# Substitutions in a nanobody against a bacterial cupin domain

The starting design is a 119-residue nanobody (VHH) with no reliably placed position on its target, a bacterial cupin type-2 domain-containing protein. All structures and binding effects described here come from computation, and none has been measured.

Target sequence: MKQAINSTGTPMYLTNESEHDYRFGEYGPKYLTKGPRVHFGIVVITPGEAHPCHKHKTQEESFLVLEGECAVYVDGERVLIKQGDYLRCEPGESHLFRNESDKDFKSVFVKAPYSAEKDSVYIDWQPGQPFFKEE

Starting nanobody: QVQLVESGGGMVQPGGSLRLSCAASGFTLSNYLMSWVRRAPGKGPEWVSYIFPGNGRTLYADSVKGRFTISRDNAKNTLYLQMNSLKPEDTALYYCARVWWDSMEVIYWGQGTQVTVSS

Backbone model:
């Protein structure tokens, strides 16, 4: 005897970035989804603005640059990322974003896996200071 | 230990001015997104202003734009809110806050300083 098995899957989710507001109006982060398995969003960083240095305890954070460029300091080492570049920061790798250009920087960001609780740890560091990595 | 201590609140007549201060210790203030947040009687928290790390870009709630000015003195590690043309609806407990840049969740609060605008 064969019994039909009801199937349920995660419903498809379709959204447009324009349906989501940036935290600071036209700038800062906005999330297209938080969960069920990742955080997925878009961030805009204006000229001279910096996202403070931080690391994630258990999450990786990855970026795909949509527009412009930004200096990223990964454990204190400067890397310039530009349109089309992909960057992944592993858990425990600190990163500070500073838009040292004269144009807006726009990027997709993904934090994985999803965490309902804050996974970030701020590090009180800025470019020009010695960087010391702690375990 | 991170600490934020607000001061400068008081009673003032409508149209008056006050300057709030927030002394920060335990961290370098200019490296973080900082905010003034207020809580009026019977209402929840309302963000008033932000100042960004790095370039020091500022944002204001529509209700205070043009009247309030957020600033910082990096040498004194102190955040300020200059409040001009005060109105009775500005009456609230004002907090200095260090905020997550990406979520706007408040990480640390000060104790707050009371501003009362009445005749």

Numbering runs sequentially along each chain and follows no antibody scheme. Residues belong to the nanobody unless marked as the target's. Each mutant is compared with the parent sequence, meaning the best design up to that point.

## R57M

Replacing R57 in CDR2 with methionine is predicted to impair binding. The side chain stays long and flexible but loses its charge and hydrogen-bond donors. Neither version has a dependable pose, so the loss cannot be traced to a contact.

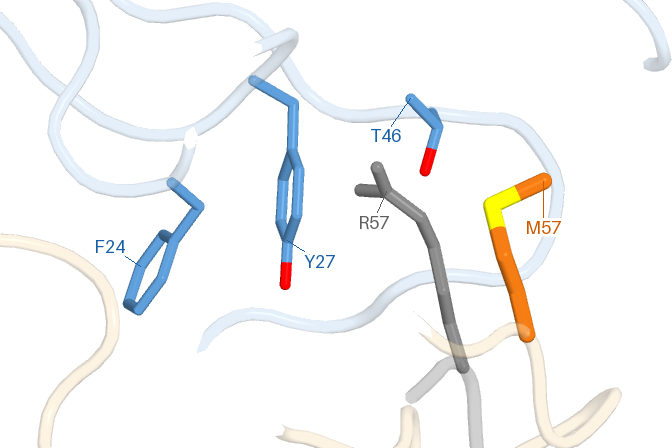
R57M beside target F24, Y27 and T46, with the old side chain in gray, the new one in orange and target residues in blue. Each close-up shows one of several predicted models, with close polar atoms joined by dashes; some don't hold up in repeat predictions, and the text doesn't count them.

## N55G/R57Y

The CDR2 pair N55G/R57Y is also predicted to impair binding. Glycine removes an amide and loosens the backbone, while tyrosine puts an aromatic ring in place of a charge. The placement remains too uncertain to explain the result.

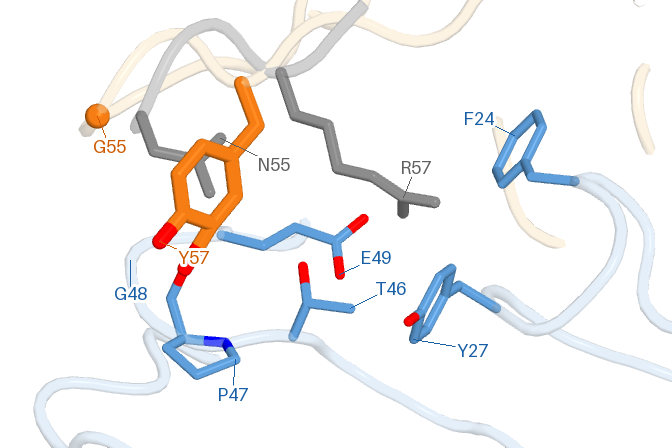
N55G and R57Y with target F24, Y27 and T46 through E49.

## V99I

With V99I, predicted binding is essentially unchanged. Isoleucine adds one carbon to a branched hydrophobic side chain at the start of CDR3, and the pose stays unresolved. The parent sequence keeps valine.

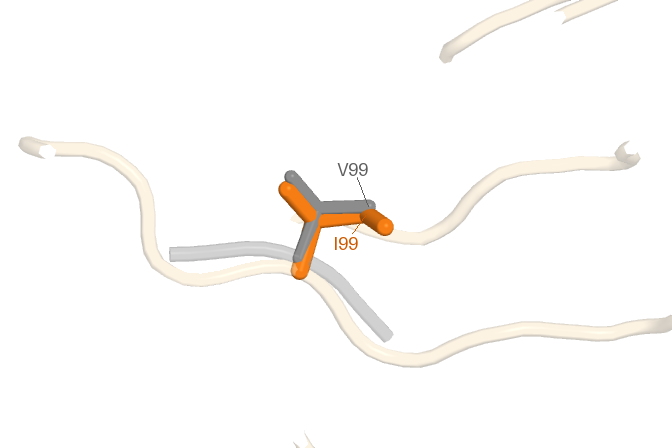
V99I, with no target residue near enough to be drawn.

## R57Y/W101K

Combining R57Y with the CDR3 substitution W101K is predicted to impair binding. In effect, CDR2 trades a positive charge for a ring and CDR3 does the reverse. Without a trustworthy pose, contacts offer no explanation, and the starting design remains the parent sequence.

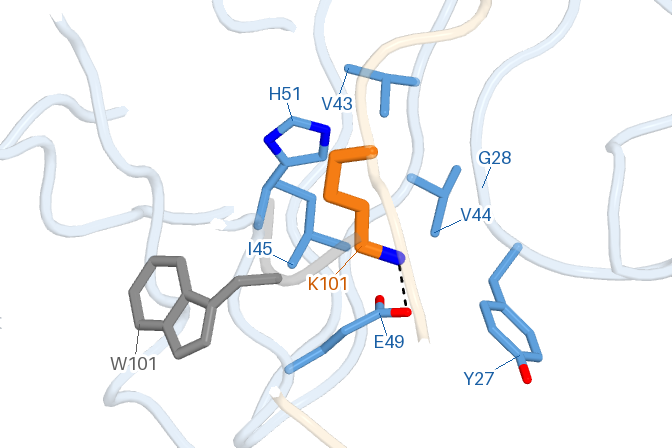
W101K, with the old binder laid onto the new pose, near target Y27, V43, I45, E49 and H51.

## N31D/R57F

N31D/R57F is predicted to impair binding as well. It adds a negative charge to CDR1 and replaces the CDR2 arginine with a nonpolar ring. The nanobody still has no settled orientation, and the two effects cannot be separated.

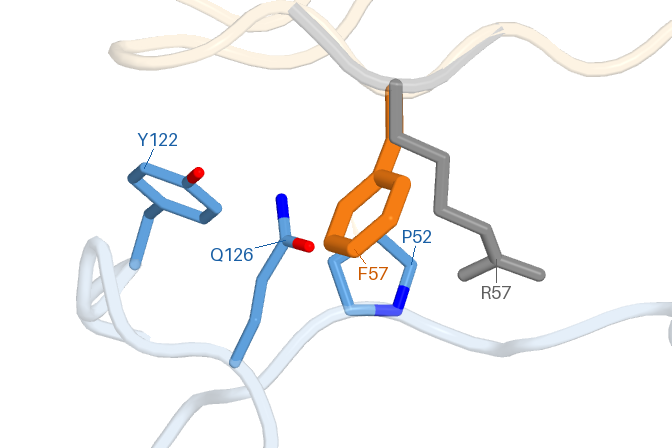
R57F, with the old binder laid onto the new pose, near target P52, Y122 and Q126.

## M104G/I107D

Together, the CDR3 substitutions M104G/I107D are predicted to improve binding greatly. The nanobody now takes a defined pose, although G104 only grazes target R23 and D107 only brushes target Y122.

Such slight contacts do not account for so large a gain. Removing two hydrophobic side chains and adding glycine's backbone freedom may let CDR3 adopt a shape that fits the target. Neither substitution can be credited alone, and both enter the parent sequence.

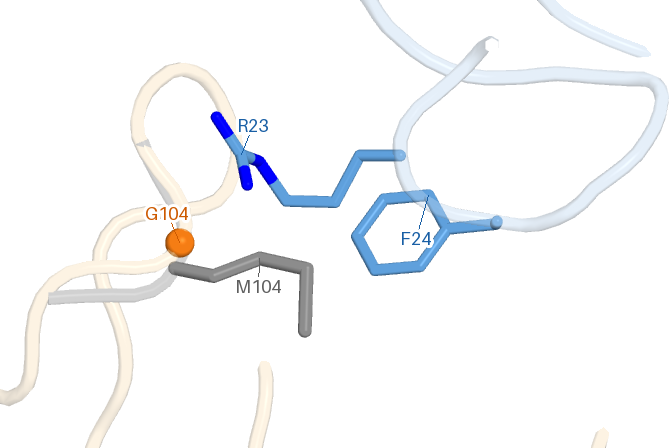
M104G next to target R23 and F24.

## N55Q/W101V

On this new background, N55Q/W101V is predicted to impair binding. N55 hydrogen-bonds to the backbone of target G48, whereas the longer glutamine simply rests against that residue.

W101 lies among target F24, G28, P29, V43, I45, H51 and P52, and its backbone hydrogen-bonds to target Y122. Valine reaches only target F24, H51 and P52 and loses the backbone bond. It is probably too small for this largely nonpolar pocket, though N55Q may share the cost.

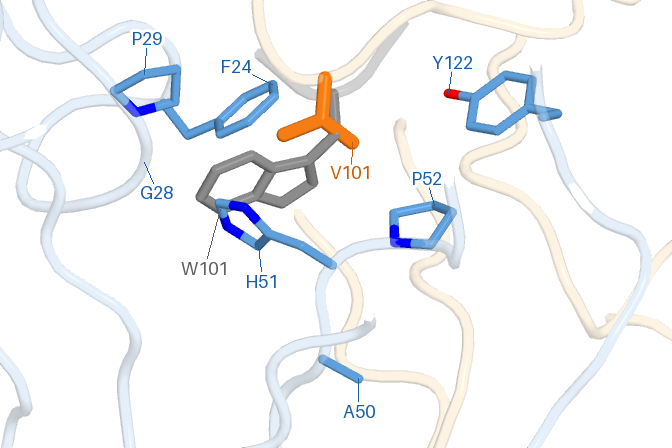
W101V among target F24, G28, P29, A50, H51, P52 and Y122.

## Y32F/F52S

The mutant Y32F/F52S is predicted to improve binding. In CDR1, F32 lies against target Y122 and D124 just as the tyrosine does. In CDR2, position 52 gives up ring packing against target F24 and Y27, and the serine hydrogen-bonds to target Y27 and E49. Elsewhere, W101 loses touch with target I45.

The new hydrogen bonds are a plausible source of the gain, but the serine is not tested alone. Both substitutions are carried forward.

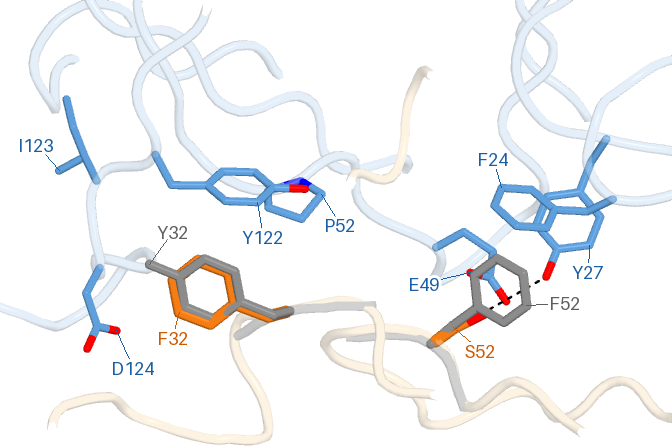
Y32F and F52S with target F24, Y27, E49, Y122 and D124.

## F32Y/S52H

F32Y/S52H leaves predicted binding about where it is. The restored tyrosine keeps the same partners, target Y122 and D124. Histidine retains the hydrogen bond to target Y27 and recovers ring packing against target F24 and Y27, but loses the bond to target E49.

R57 now forms a salt bridge with that glutamate, while T28 loses a hydrogen bond to target D124. The gains and losses appear to cancel, and the parent sequence retains F32 and S52.

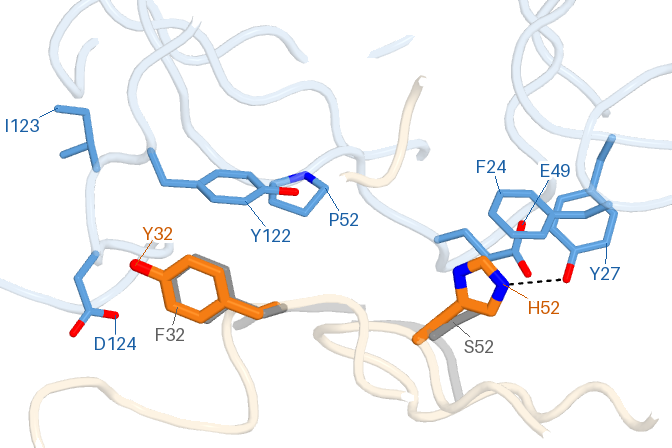
F32Y and S52H with target F24, Y27, E49, Y122 and D124.

## W101L

On its own, W101L is predicted to impair binding. Leucine preserves the backbone bond to target Y122 and still meets target F24, P29, H51 and P52, but falls short of target G28 and V43. S52 also loses its hydrogen bonds to target Y27 and E49, while R57 gains packing against target T46.

This single substitution suggests that hydrophobicity is not enough here: the pocket seems to need the reach and broad face of the indole.

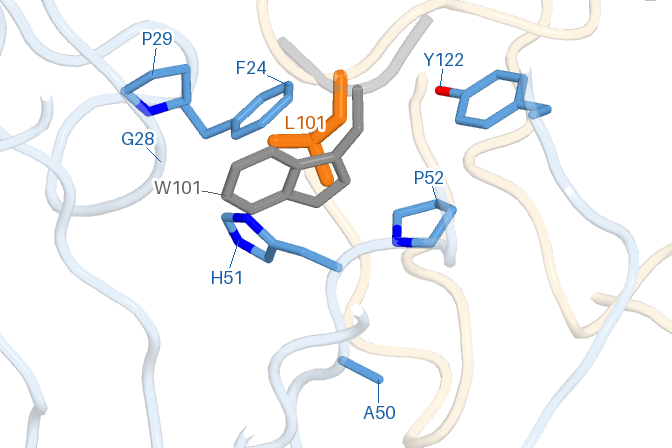
W101L among target F24, G28, P29, A50, H51, P52 and Y122.

## R57L/D102E

The pair R57L/D102E is predicted to impair binding. Leucine stays against target E49 but gives up arginine's packing with target Y27 and its hydrogen bond to target T46. S52 also loses its bond to target Y27.

D102 forms salt bridges with target K111 and K118. The longer glutamate keeps only the first, and although it hydrogen-bonds to target H51, H54 and S120, it comes close to target E61. Charge repulsion there, the lost polar contact at position 57, or both could outweigh the new bonds.

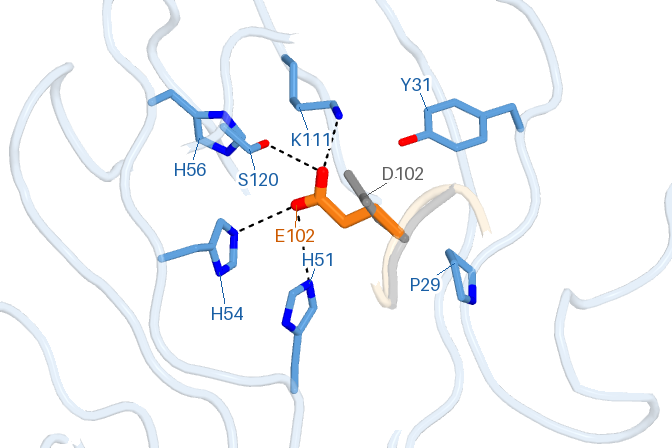
D102E near target Y31, H51, H54, H56, K111 and S120.

## F32R/W101L

F32R/W101L is predicted to impair binding severely. R32 still touches target Y122 but exchanges target D124 for target P52, and L101 lacks tryptophan's contacts with target G28, V43 and P52. Hydrogen bonds from N31 to target D124 and from S52 to target E49 disappear, while N55 rearranges its bonds along target T46 to G48.

The loss exceeds that of W101L alone in the same parent sequence, so the arginine appears to add harm, perhaps by unsettling CDR1 around target D124.

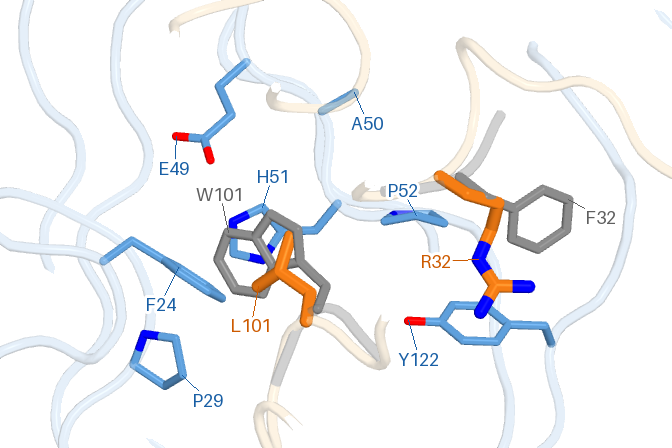
F32R and W101L with target F24, P29, E49, H51, P52 and Y122.

## W100D

Changing W100 in CDR3 to aspartate is predicted to improve binding. The tryptophan lies across target K118, S120, V121 and Y122. Aspartate covers less surface, but it forms a salt bridge with target K118 and both touches and hydrogen-bonds to target Y122.

Around it, D107 replaces E105 as a partner of target K118, and D102 gains a hydrogen bond to target Y31, while S52 loses its bond to target Y27. This patch seems to reward complementary charge more than bulk. D100 joins the parent sequence.

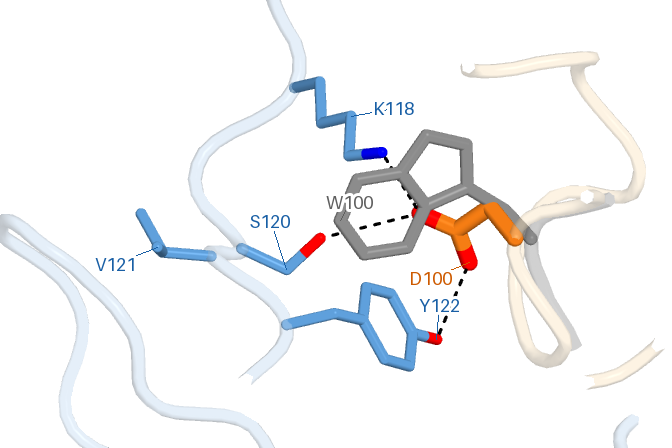
W100D against target K118, S120, V121 and Y122.

## P53I/R57Q

In CDR2, P53I/R57Q is predicted to improve binding. Isoleucine keeps proline's contact with target P52 and extends to target A50. Glutamine gives up packing against target Y27, but preserves the hydrogen bond to target T46 and adds one to the backbone of target P47.

N55 loses its bond to the backbone of target G48, while N31 gains packing against target D124 and F32 against target I123. Added nonpolar contact and a well-placed amide may both contribute, and both substitutions are kept.

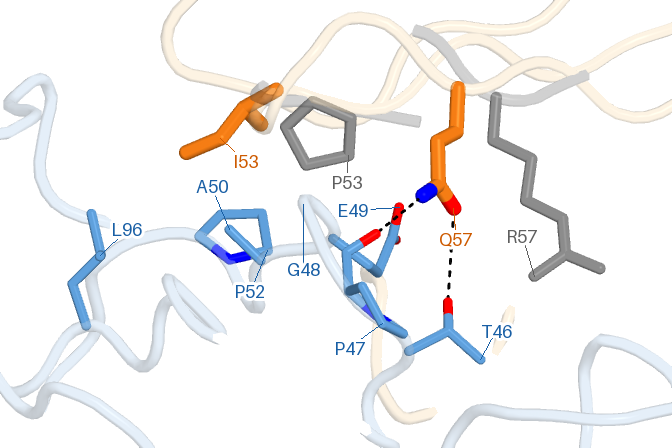
P53I and R57Q beside target T46 through A50, P52 and L96.

## N31R/D107Y

N31R/D107Y is predicted to impair binding by a wide margin. N31 hydrogen-bonds to target D124, Q126 and Q129. Arginine gains a salt bridge with target D124, but loses the bond to target Q126 and the packing against target W125. Nearby, S30 loses its backbone bond to target Q126, and F32 leaves target I123.

Y107 hydrogen-bonds to target K118 and S120 and lies against target K118 and Y122, yet the salt bridges from both D107 and D100 to that lysine vanish. Disturbing two polar networks at once may explain the size of the loss.

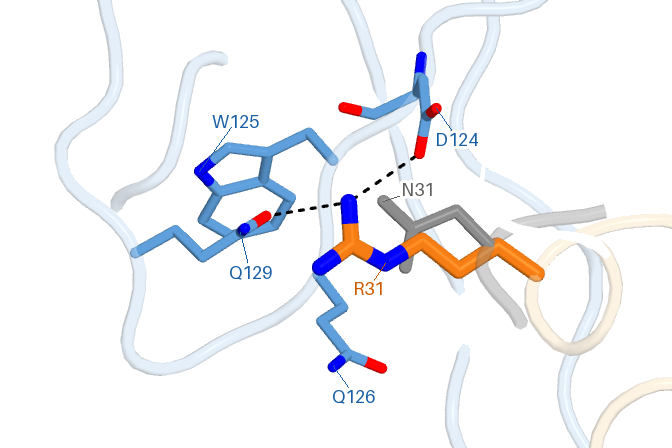
N31R with target D124, W125, Q126 and Q129.

## The best design and what the target favors

The best design is the one reached with P53I/R57Q. It carries Y32F/F52S/P53I/R57Q/W100D/M104G/I107D, has a confidently modelled interface, and is predicted to bind far better than the start.

Final nanobody: QVQLVESGGGMVQPGGSLRLSCAASGFTLSNFLMSWVRRAPGKGPEWVSYISIGNGQTLYADSVKGRFTISRDNAKNTLYLQMNSLKPEDTALYYCARVDWDSGEVDYWGQGTQVTVSS

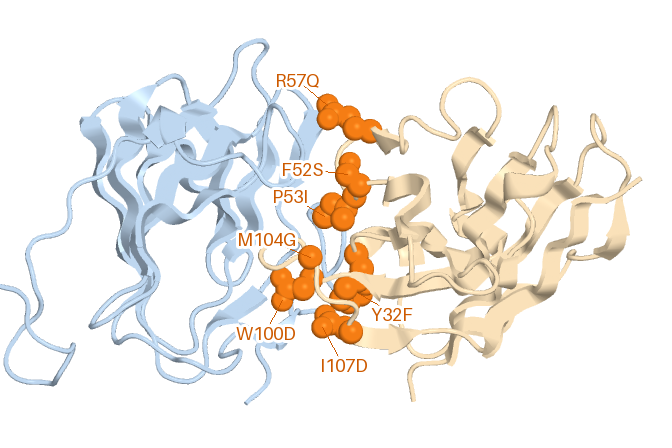
The whole final complex, with the target in pale blue, the nanobody in pale orange and side chains that differ from the start as orange spheres.

The predictions favor tryptophan at position 101, filling the pocket formed by target F24, G28, P29, V43, H51 and P52, with L33, Y50 and L59 also gathered around target F24. They favor short acidic side chains nearby: D100 and D107 for target K118, and D102 for target K111. Glycine at 104 is favored in combination with D107.

In CDR1, they favor N31 with T28 and S30 for hydrogen bonds to the target loop from D124 to Q129, and an aromatic ring at 32 against target Y122. In CDR2, they favor serine or histidine for hydrogen bonding at 52, isoleucine at 53 against target A50 and P52, and a polar side chain such as glutamine at 57 for target T46.

The clearest thing to avoid is a smaller residue at 101. Arginine at 31 or 32, hydrophobic or aromatic residues at 57, glutamate at 102 and tyrosine at 107 also look unfavorable, although most of that evidence comes from paired substitutions.